# Editing an antibody Fv against ribosomal protein bS16

The target, bacterial small ribosomal subunit protein bS16: MVKIRLKRMGKKRKPFYHVVVADARTARDGKIIDKVGTYDPMTTPSTINIDLEKVTTWIKNGAKPTETAKKLIDIAEKAGK

The starting antibody Fv: VH: EVQLVESGGGLIQPGGSLRLSCVVSGFTVSSYEMSWIRQAPGKGLEWVSVIYRVGITYYADSVKGRFTISRDSSQNTLYLQMNSLRAEDTAVYYCARGPSRFDAWGQGTLVTVSS VL: DIQMTQSPSPLSASVGDRVTITCQASQDIGNDLNWYQQKPGKAPKLLIHDTSKLQAGVPSRFSGSGSGTDFTFTISSLQPEDIATYYCQQHGDVPWTFGGGTKVEIK

Co-folded model of the target and the binder:
């Protein structure tokens, strides 16, 4: 099962995330299949960059977004990016 | 205009539970990162918790496992569920807009934990 | 956790005086420092973000400077309405931490 999820970059520093496609059985630190965006919650307003074309294609191909990824995708769709 | 109004504070015994509410207006609670910050009487400020726009949460070590931040977009309200309360949790609790730059604050609600 | 040390605390000054408050971080935080004003019985108010950037509506007598570990907050000419406690706050590394505060009083 392929999932679209947030991957936290860095350690205890400021939160920053890549939005990635990965096999659900792969460890969270494991190899990703594709990168479809970024989320920086520390900017004002927060910075969201989602490749909606890639996301749509992966979802049509059976990828399942996590709850957090789904919310991020919804925000990007409403903002038109 | 931006407004945040906390409620739900009061006197509670150690080990008890309390839920704080923060009703916001002038913006949508789910469109911003939101935080709780507390101030013990006569003391400085302590960050308690944050909820990000996408629902990711973080907690100060002193409250982790006991406190839960949440929100309800339909009521435009931020919550802090506080369980297993201790005397050292006695403080004024502020809700604030932001993950790290707190540019709007409520008036605060006092929580007193005492036998 | 990053420790934030403020000085002086407390501080007494006369109207018209230049007031300087310093804040020292226990490790390098770049420019990730905010300053808040808290008047008695009120919530904190953000004055300065990211070391030196003034929030909209904040009087120009307030300023901030510094980088890395050493930061300065300045009131160029103290006014009666500036009686408050001032806090620095870092956002360079989680958890975000505040200085102990500097209470500014009029002589």
């Amino acid at each position: 099962m392929v999932k679209i999820r947030l991957k936290r970059m860095g350690k205890k520093r400021k939160p920053f995330y890549h939005v990635v496609v990965a096999d659900a059985r792969t460890a969270r630190d494991g190899k990703i299949i594709d990168k479809v965006g970024t989320y920086d919650p520390m900017t004002t307003p927060s910075t969201i960059n989602i490749d909606l074309e890639k996301v749509t294609t992966w979802i049509k191909n059976g990828a399942k977004p996590t709850e957090t990824a789904k919310k991020l995708i919804d925000i990007a769709e409403k903002a038109g990016k | 205009e931006v407004q945040l109004v906390e409620s739900g504070g009061g006197l509670i015994q150690p080990g008890g539970s309390l839920r704080l509410s923060c009703v916001v207006s002038g913006f949508t609670v789910s469109s911003y990162e939101m935080s709780w910050i507390r101030q013990a009487p006569g003391k400085g400020l302590e960050w308690v918790s944050v909820i990000y726009r996408v629902g990711i949460t973080y907690y100060a070590d002193s409250v982790k496992g006991r406190f839960t931040i949440s929100r309800d977009s339909s009521q435009n309200t931020l919550y802090l569920q506080m369980n297993s309360l201790r005397a050292e949790d006695t403080a004024v609790y502020y809700c604030a807009r932001g993950p790290s730059r707190f540019d709007a604050w409520g008036q605060g609600t006092l929580v007193t934990v005492s036998s | 956790d990053i420790q934030m040390t403020q000085s002086p605390s407390p501080l007494s000054a006369s109207v018209g005086d230049r007031v300087t408050i310093t804040c020292q971080a226990s490790q390098d935080i770049g420019n990730d420092l905010n300053w808040y004003q808290q008047k008695p019985g009120k919530a904190p108010k953000l004055l300065i973000h990211d070391t030196s950037k003034l929030q909209a509506g904040v009087p120009s007598r307030f300023s901030g400077s510094g980088s890395g570990t050493d930061f300065t907050f300045t009131i160029s000419s103290l006014q009666p309405e500036d009686i408050a406690t001032y806090y620095c706050q870092q956002h360079g590394d989680v958890p975000w931490t505040f200085g102990g505060g500097t209470k500014v009083e009029i002589k």

The site spans target loops (Arg13 to Pro15, Pro41 to Thr44, Ser46), strands (Leu6, Arg8, Tyr17, Tyr39) and helical residues (Thr68, Lys71, Leu72, Ile75). All structures and effects here come from computation, not experiment.

Numbering is sequential along each chain. Binder residues are labelled heavy-chain or light-chain, and each candidate is made from and compared with the template, the best design so far.

## Heavy-chain Glu33 to Asn and Val54 to Phe

Heavy-chain Glu33 (CDR-H1) hydrogen-bonds to target Tyr39, and heavy-chain Val54 (CDR-H2) rests against target Tyr39 and Leu72. Do Asn and Phe in their places weaken binding?

Prediction: Yes, greatly, and no reliable pose emerges. Asn may fall short of the hydrogen bond, or Phe may crowd the surface; this candidate cannot separate the two.

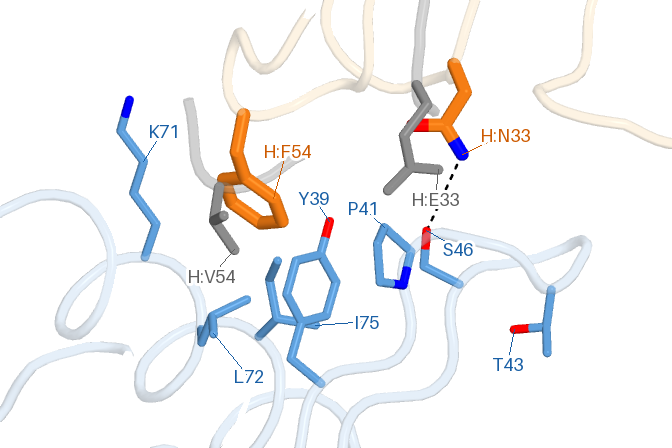
Heavy-chain Glu33 to Asn and Val54 to Phe near target Tyr39 and Leu72, with old side chains gray, new ones orange and target residues blue. These views use one predicted model apiece and draw its polar contacts as dashes; a bond that most other predictions lack is treated as absent in the text.

## Light-chain Asp93 to Gln

Light-chain Asp93 (CDR-L3) grazes target Lys12 and Arg13. Does Gln here strengthen or weaken the complex?

Prediction: It does neither, so the template stays. Gln lies against target Arg13 and hydrogen-bonds to it, which may only offset the lost charge attraction.

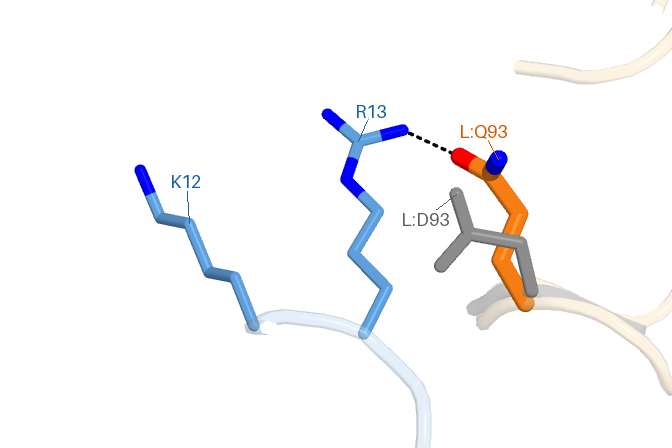
Light-chain Asp93 to Gln, with target Lys12 and Arg13.

## Heavy-chain Arg101 to Asp

Heavy-chain Arg101 (CDR-H3) only brushes target Thr44. True or false: with Asp here, the binder no longer binds as well as the template.

Prediction: True, it binds far less well, and its placement is uncertain. So faint a contact does not explain the loss; perhaps Arg helps shape its own loop.

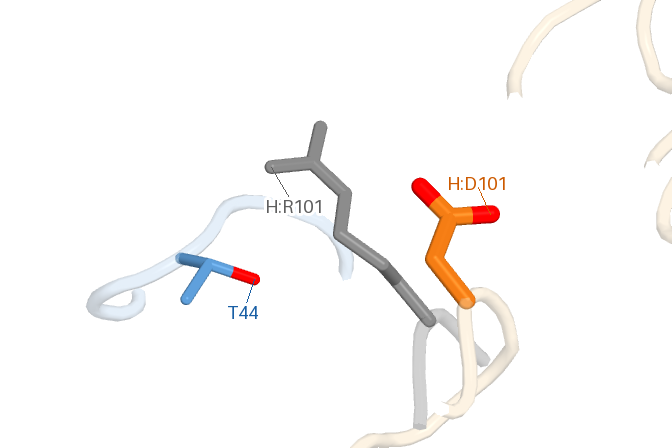
Heavy-chain Arg101 to Asp, with target Thr44.

## Heavy-chain Tyr52 to His

Heavy-chain Tyr52 (CDR-H2) lies against target Pro15, Pro41 and Met42. Does His here strengthen binding?

Prediction: No, binding gets weaker, with no dependable pose. The polar imidazole ring is probably a poor partner for this nonpolar patch.

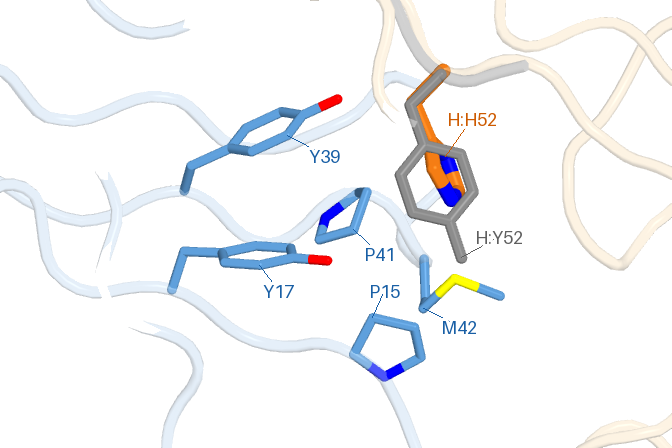
Heavy-chain Tyr52 to His, with target Pro15, Pro41 and Met42.

## Light-chain Val94 to Asp

Light-chain Val94 (CDR-L3) sits at the edge of contact with target Arg8, Lys12, Arg13 and Pro15. Does Asp here compromise recognition?

Prediction: Yes, recognition is compromised and the pose is doubtful. Despite the positive charges nearby, a carboxylate may be costly to bury beside target Pro15.

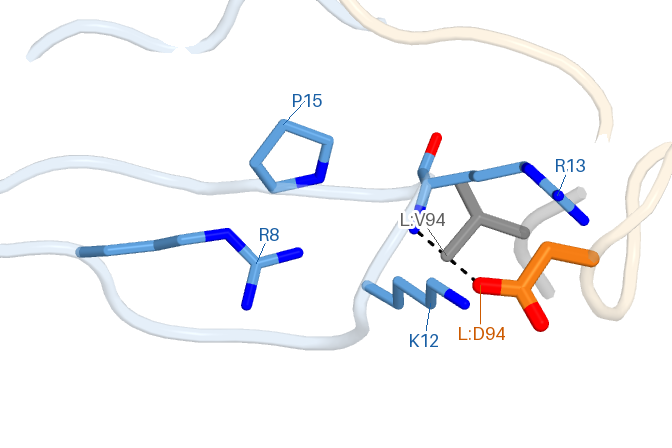
Light-chain Val94 to Asp, with target Arg8, Lys12, Arg13 and Pro15.

## Heavy-chain Val54 to Leu

Heavy-chain Val54 nestles against target Tyr39 and Leu72. Would you expect Leu to loosen the binder's hold?

Prediction: Yes, it loosens, leaving no trustworthy pose. Both side chains are hydrophobic, so the likely problem is shape: the space may fit compact Val but not longer Leu.

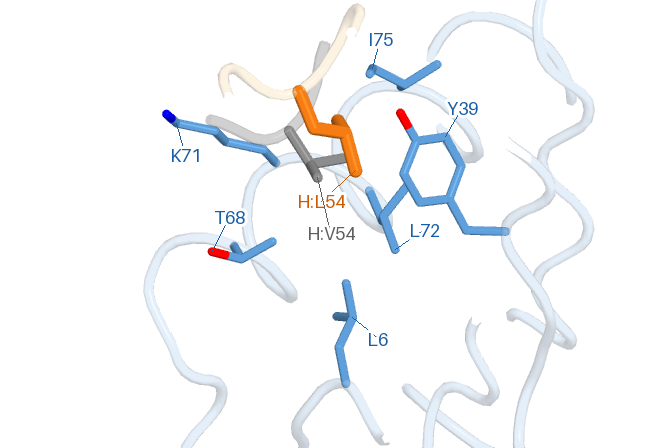
Heavy-chain Val54 to Leu, with target Tyr39, Thr68 and Leu72.

## Heavy-chain Arg53 to His and Ile56 to His

In CDR-H2, heavy-chain Arg53 hydrogen-bonds to target Ser46 and leans on target Ile75, while heavy-chain Ile56 contacts target Tyr17. Does His at both positions weaken binding?

Prediction: Yes, sharply, and the binder finds no clear position. Polar rings may sit badly on these largely nonpolar partners, though neither edit can be singled out.

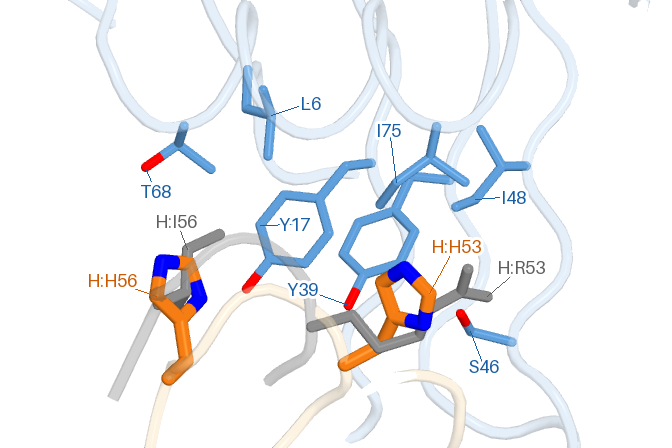
Heavy-chain Arg53 to His and Ile56 to His, with target Tyr17, Ser46 and Ile75.

## Light-chain Gly92 to Glu

Light-chain Gly92 (CDR-L3) makes slight contact with target Lys14. Does Glu here strengthen or weaken the complex?

Prediction: It weakens it, and no salt bridge can be read from the uncertain pose. The loop may need glycine's flexibility or lack room for a side chain.

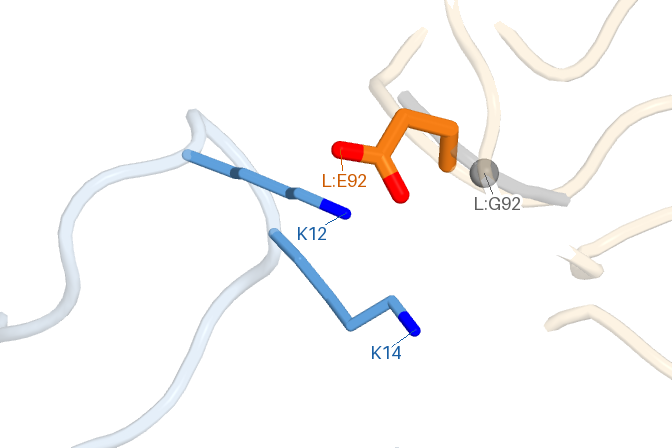
Light-chain Gly92 to Glu, with target Lys12 and Lys14.

## Heavy-chain Tyr52 to Gly and Ser100 to Thr

Heavy-chain Tyr52 covers target Pro15, Pro41 and Met42, and heavy-chain Ser100 (CDR-H3) just reaches that Met42. True or false: with Gly and Thr in their places, the binder falls behind the template.

Prediction: True, it binds much less well, without a credible pose. Gly probably leaves the nonpolar patch uncovered, but Thr may contribute too.

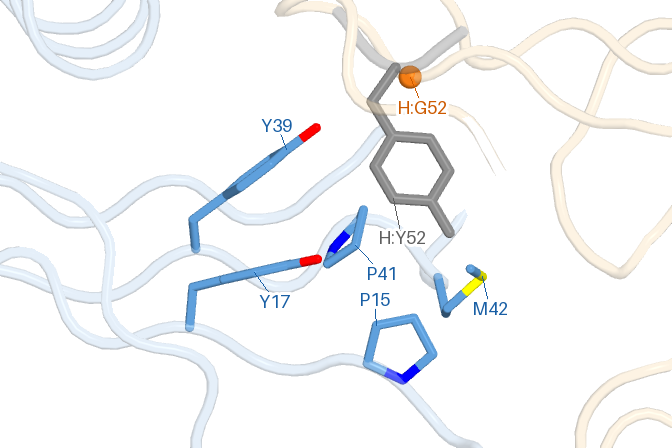
Heavy-chain Tyr52 to Gly, with target Pro15, Pro41 and Met42.

## Light-chain Asp32 to Ser

Light-chain Asp32 (CDR-L1) forms a salt bridge with target Lys14. Does Ser here strengthen binding?

Prediction: No, binding stays about the same, and Asp is kept. Ser hydrogen-bonds to the same lysine, suggesting that a neutral polar partner is enough.

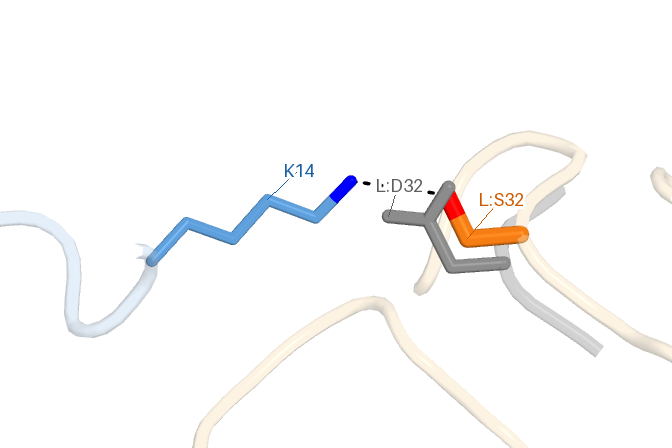
Light-chain Asp32 to Ser, with target Lys14.

## Heavy-chain Glu33 to Trp

Heavy-chain Glu33 accepts a hydrogen bond from target Tyr39. Does Trp here compromise recognition?

Prediction: Yes, severely, and no convincing pose remains. The bulky indole cannot replace the carboxylate as an acceptor and probably crowds the neighboring target loop.

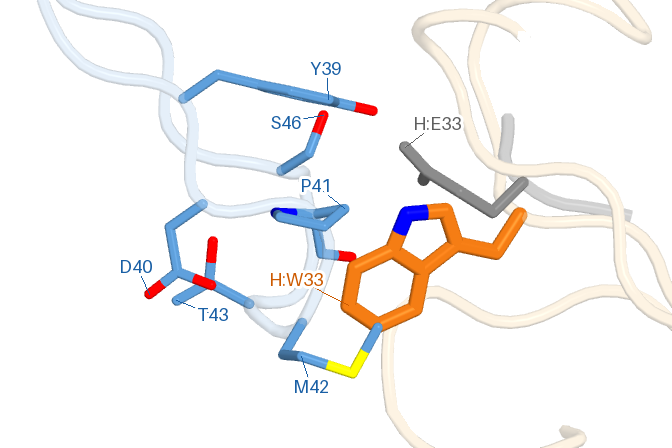
Heavy-chain Glu33 to Trp, laid onto the template's pose, with target Tyr39, Pro41 and Ser46.

## Light-chain Asp32 to Pro and His91 to Leu

Light-chain Asp32 pairs with target Lys14, which light-chain His91 (CDR-L3) touches lightly. Would you expect Pro and Leu in their places to loosen the hold?

Prediction: Yes, it loosens a great deal, and the pose is unresolved. Neither new side chain offers the lysine a polar partner, and Pro may distort CDR-L1; their shares are unknown.

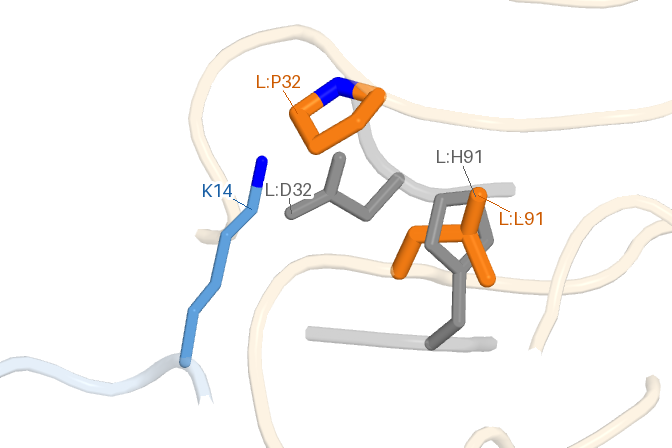
Light-chain Asp32 to Pro and His91 to Leu, with target Lys14.

## Heavy-chain Tyr52 to Leu

Heavy-chain Tyr52 presses its ring against target Pro15, Pro41 and Met42. Does Leu here weaken binding?

Prediction: No, it strengthens it greatly, and this candidate becomes the template. Leu contacts target Tyr17 and Pro41, while heavy-chain Tyr58 now reaches target Pro15. A smaller, fully nonpolar side chain probably lets the surfaces settle together, offering the hydrophobic contact that His and Gly supply poorly.

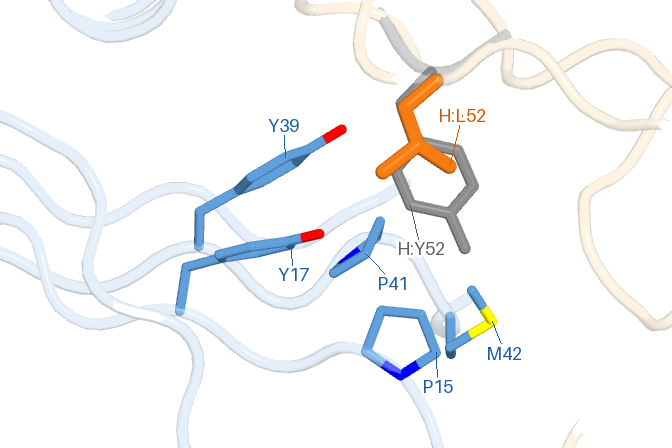
Heavy-chain Tyr52 to Leu, with target Pro15, Tyr17, Pro41 and Met42.

## Heavy-chain Glu33 to Tyr and Val54 to Leu

In the new template, heavy-chain Glu33 bonds to target Tyr39 and rests on Pro41, while heavy-chain Val54 meets target Tyr39, Thr68, Lys71 and Leu72. Do Tyr and Leu in their places strengthen or weaken the complex?

Prediction: They weaken it heavily, with no reliable pose. The Leu edit was unfavorable alone in the earlier template, and Tyr may add crowding.

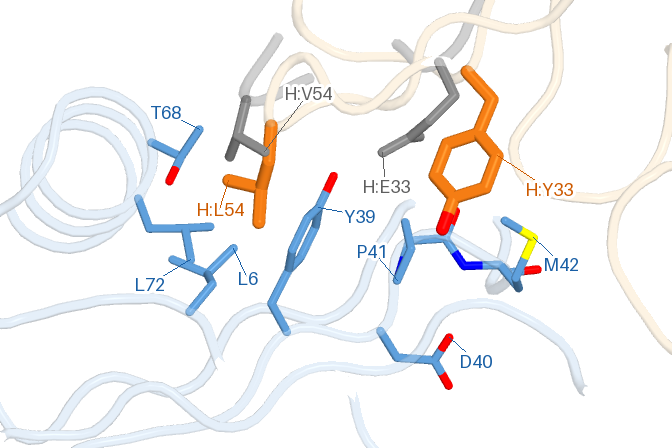
Heavy-chain Glu33 to Tyr and Val54 to Leu, laid onto the template's pose, with target Tyr39, Pro41 and Leu72.

## Light-chain Val94 to Leu

Light-chain Val94 now skims target Arg13 and Pro15. True or false: with Leu here, the binder no longer matches the template.

Prediction: False; it binds better, and the edit is carried forward. Leu settles on target Pro15, and its backbone hydrogen-bonds to the backbone of target Arg13. Extra nonpolar reach seems to suit this spot where the charge of Asp does not.

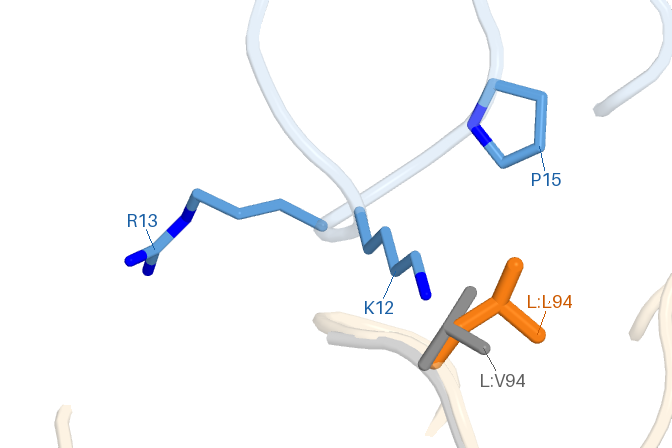
Light-chain Val94 to Leu, with target Arg13 and Pro15.

## Heavy-chain Pro99 to Phe

Heavy-chain Pro99 (CDR-H3) rests on target Met42. Does Phe here strengthen binding?

Prediction: No, binding stays about level, so Pro remains. Phe spans target Pro15, Pro41 and Met42, and heavy-chain Ser100 gains contact with that Met42 and a hydrogen bond to its backbone. However, light-chain His91 loses a backbone hydrogen bond to target Lys14, so gains and losses may cancel.

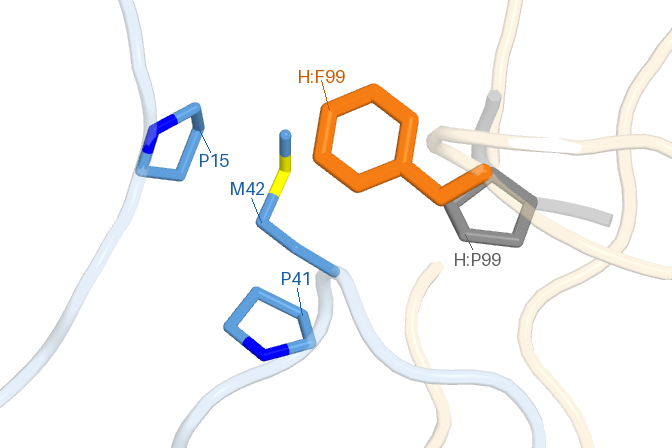
Heavy-chain Pro99 to Phe, with target Pro15, Pro41 and Met42.

## Heavy-chain Arg53 to Ile and light-chain Trp96 to Leu

Heavy-chain Arg53 bonds to target Ser46 and lies on Ile75, while light-chain Trp96 (CDR-L3) contacts target Met42. Do Ile and Leu in their places compromise recognition?

Prediction: No, recognition improves, and both edits enter the template. Ile only grazes the target, and Leu makes no lasting contact. Instead, heavy-chain Glu33 gains a hydrogen bond to target Ser46, heavy-chain Pro99 reaches target Pro41, and heavy-chain Ser100 bonds to the target Met42 backbone, although light-chain Leu94 loses its backbone bond to target Arg13. Removing bulk may let neighbors fit better, but neither edit is tested alone.

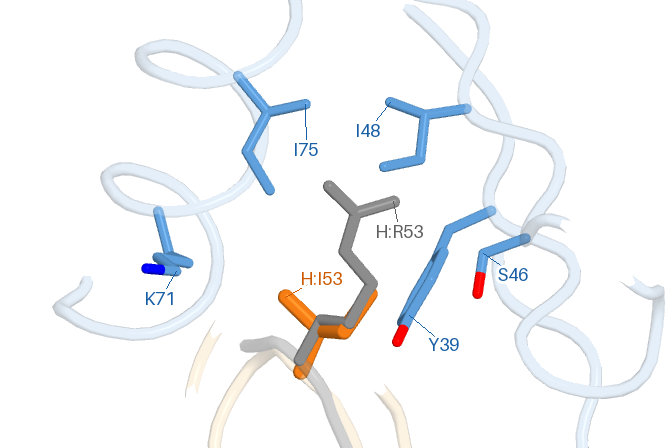
Heavy-chain Arg53 to Ile, with target Tyr39, Ser46, Lys71 and Ile75.

## Heavy-chain Pro99 to Phe in the updated template

Heavy-chain Pro99 now touches both target Pro41 and Met42. Would you expect Phe to loosen the hold in this setting?

Prediction: No, the hold is essentially unchanged, and the template stays. Phe adds target Pro15, and heavy-chain Ser100 lies against target Met42. The contacts do not explain why the extra coverage brings no gain.

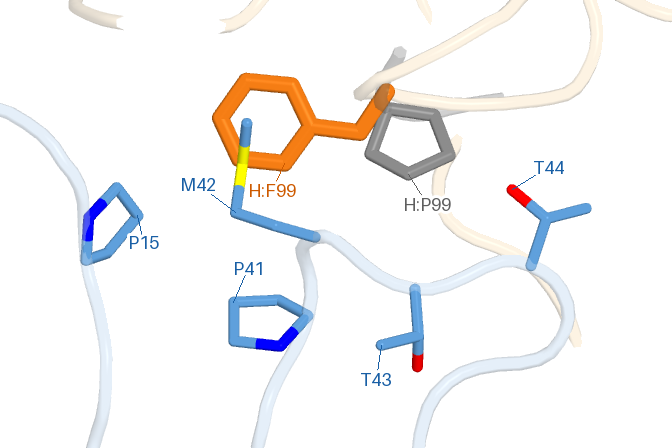
Heavy-chain Pro99 to Phe, with target Pro15, Pro41, Met42 and Thr44.

## The resulting design

The best design carries heavy-chain Tyr52 to Leu and Arg53 to Ile, with light-chain Val94 to Leu and Trp96 to Leu. It is predicted to bind far better than the start, through a confidently modelled interface.

Its sequence: VH: EVQLVESGGGLIQPGGSLRLSCVVSGFTVSSYEMSWIRQAPGKGLEWVSVILIVGITYYADSVKGRFTISRDSSQNTLYLQMNSLRAEDTAVYYCARGPSRFDAWGQGTLVTVSS VL: DIQMTQSPSPLSASVGDRVTITCQASQDIGNDLNWYQQKPGKAPKLLIHDTSKLQAGVPSRFSGSGSGTDFTFTISSLQPEDIATYYCQQHGDLPLTFGGGTKVEIK

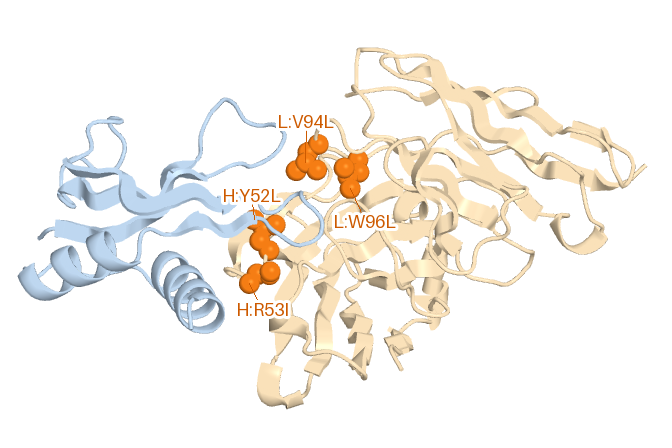
The whole final complex, with the target pale blue, the binder pale orange and side chains that differ from the start as orange spheres.

## What does this target want from a binder?

The predictions favor well-fitted nonpolar side chains over target Pro15, Pro41 and Met42: Leu at heavy-chain 52, Leu at light-chain 94, and Pro or Phe at heavy-chain 99. Compact heavy-chain Val54 suits target Tyr39, Thr68 and Leu72, with heavy-chain Ile56 and Tyr58 engaging target Tyr17. Trimming heavy-chain 53 and light-chain 96 is favored as a pair.

Among polar contacts, they favor heavy-chain Glu33, which bonds to target Tyr39 and Ser46, while heavy-chain Ser100 holds the target Met42 backbone. Target Lys14 and Arg13 pair with light-chain Asp32 and Asp93, although neutral hydrogen-bonding replacements did about as well in the starting template.

The predictions argue against extra bulk at heavy-chain 33 and 54, and against His at heavy-chain 52. They also discourage adding acids simply because the target is rich in Lys and Arg: doing so at light-chain 92, light-chain 94 or heavy-chain 101 weakens modelled binding, even though the original residues hardly touch the target.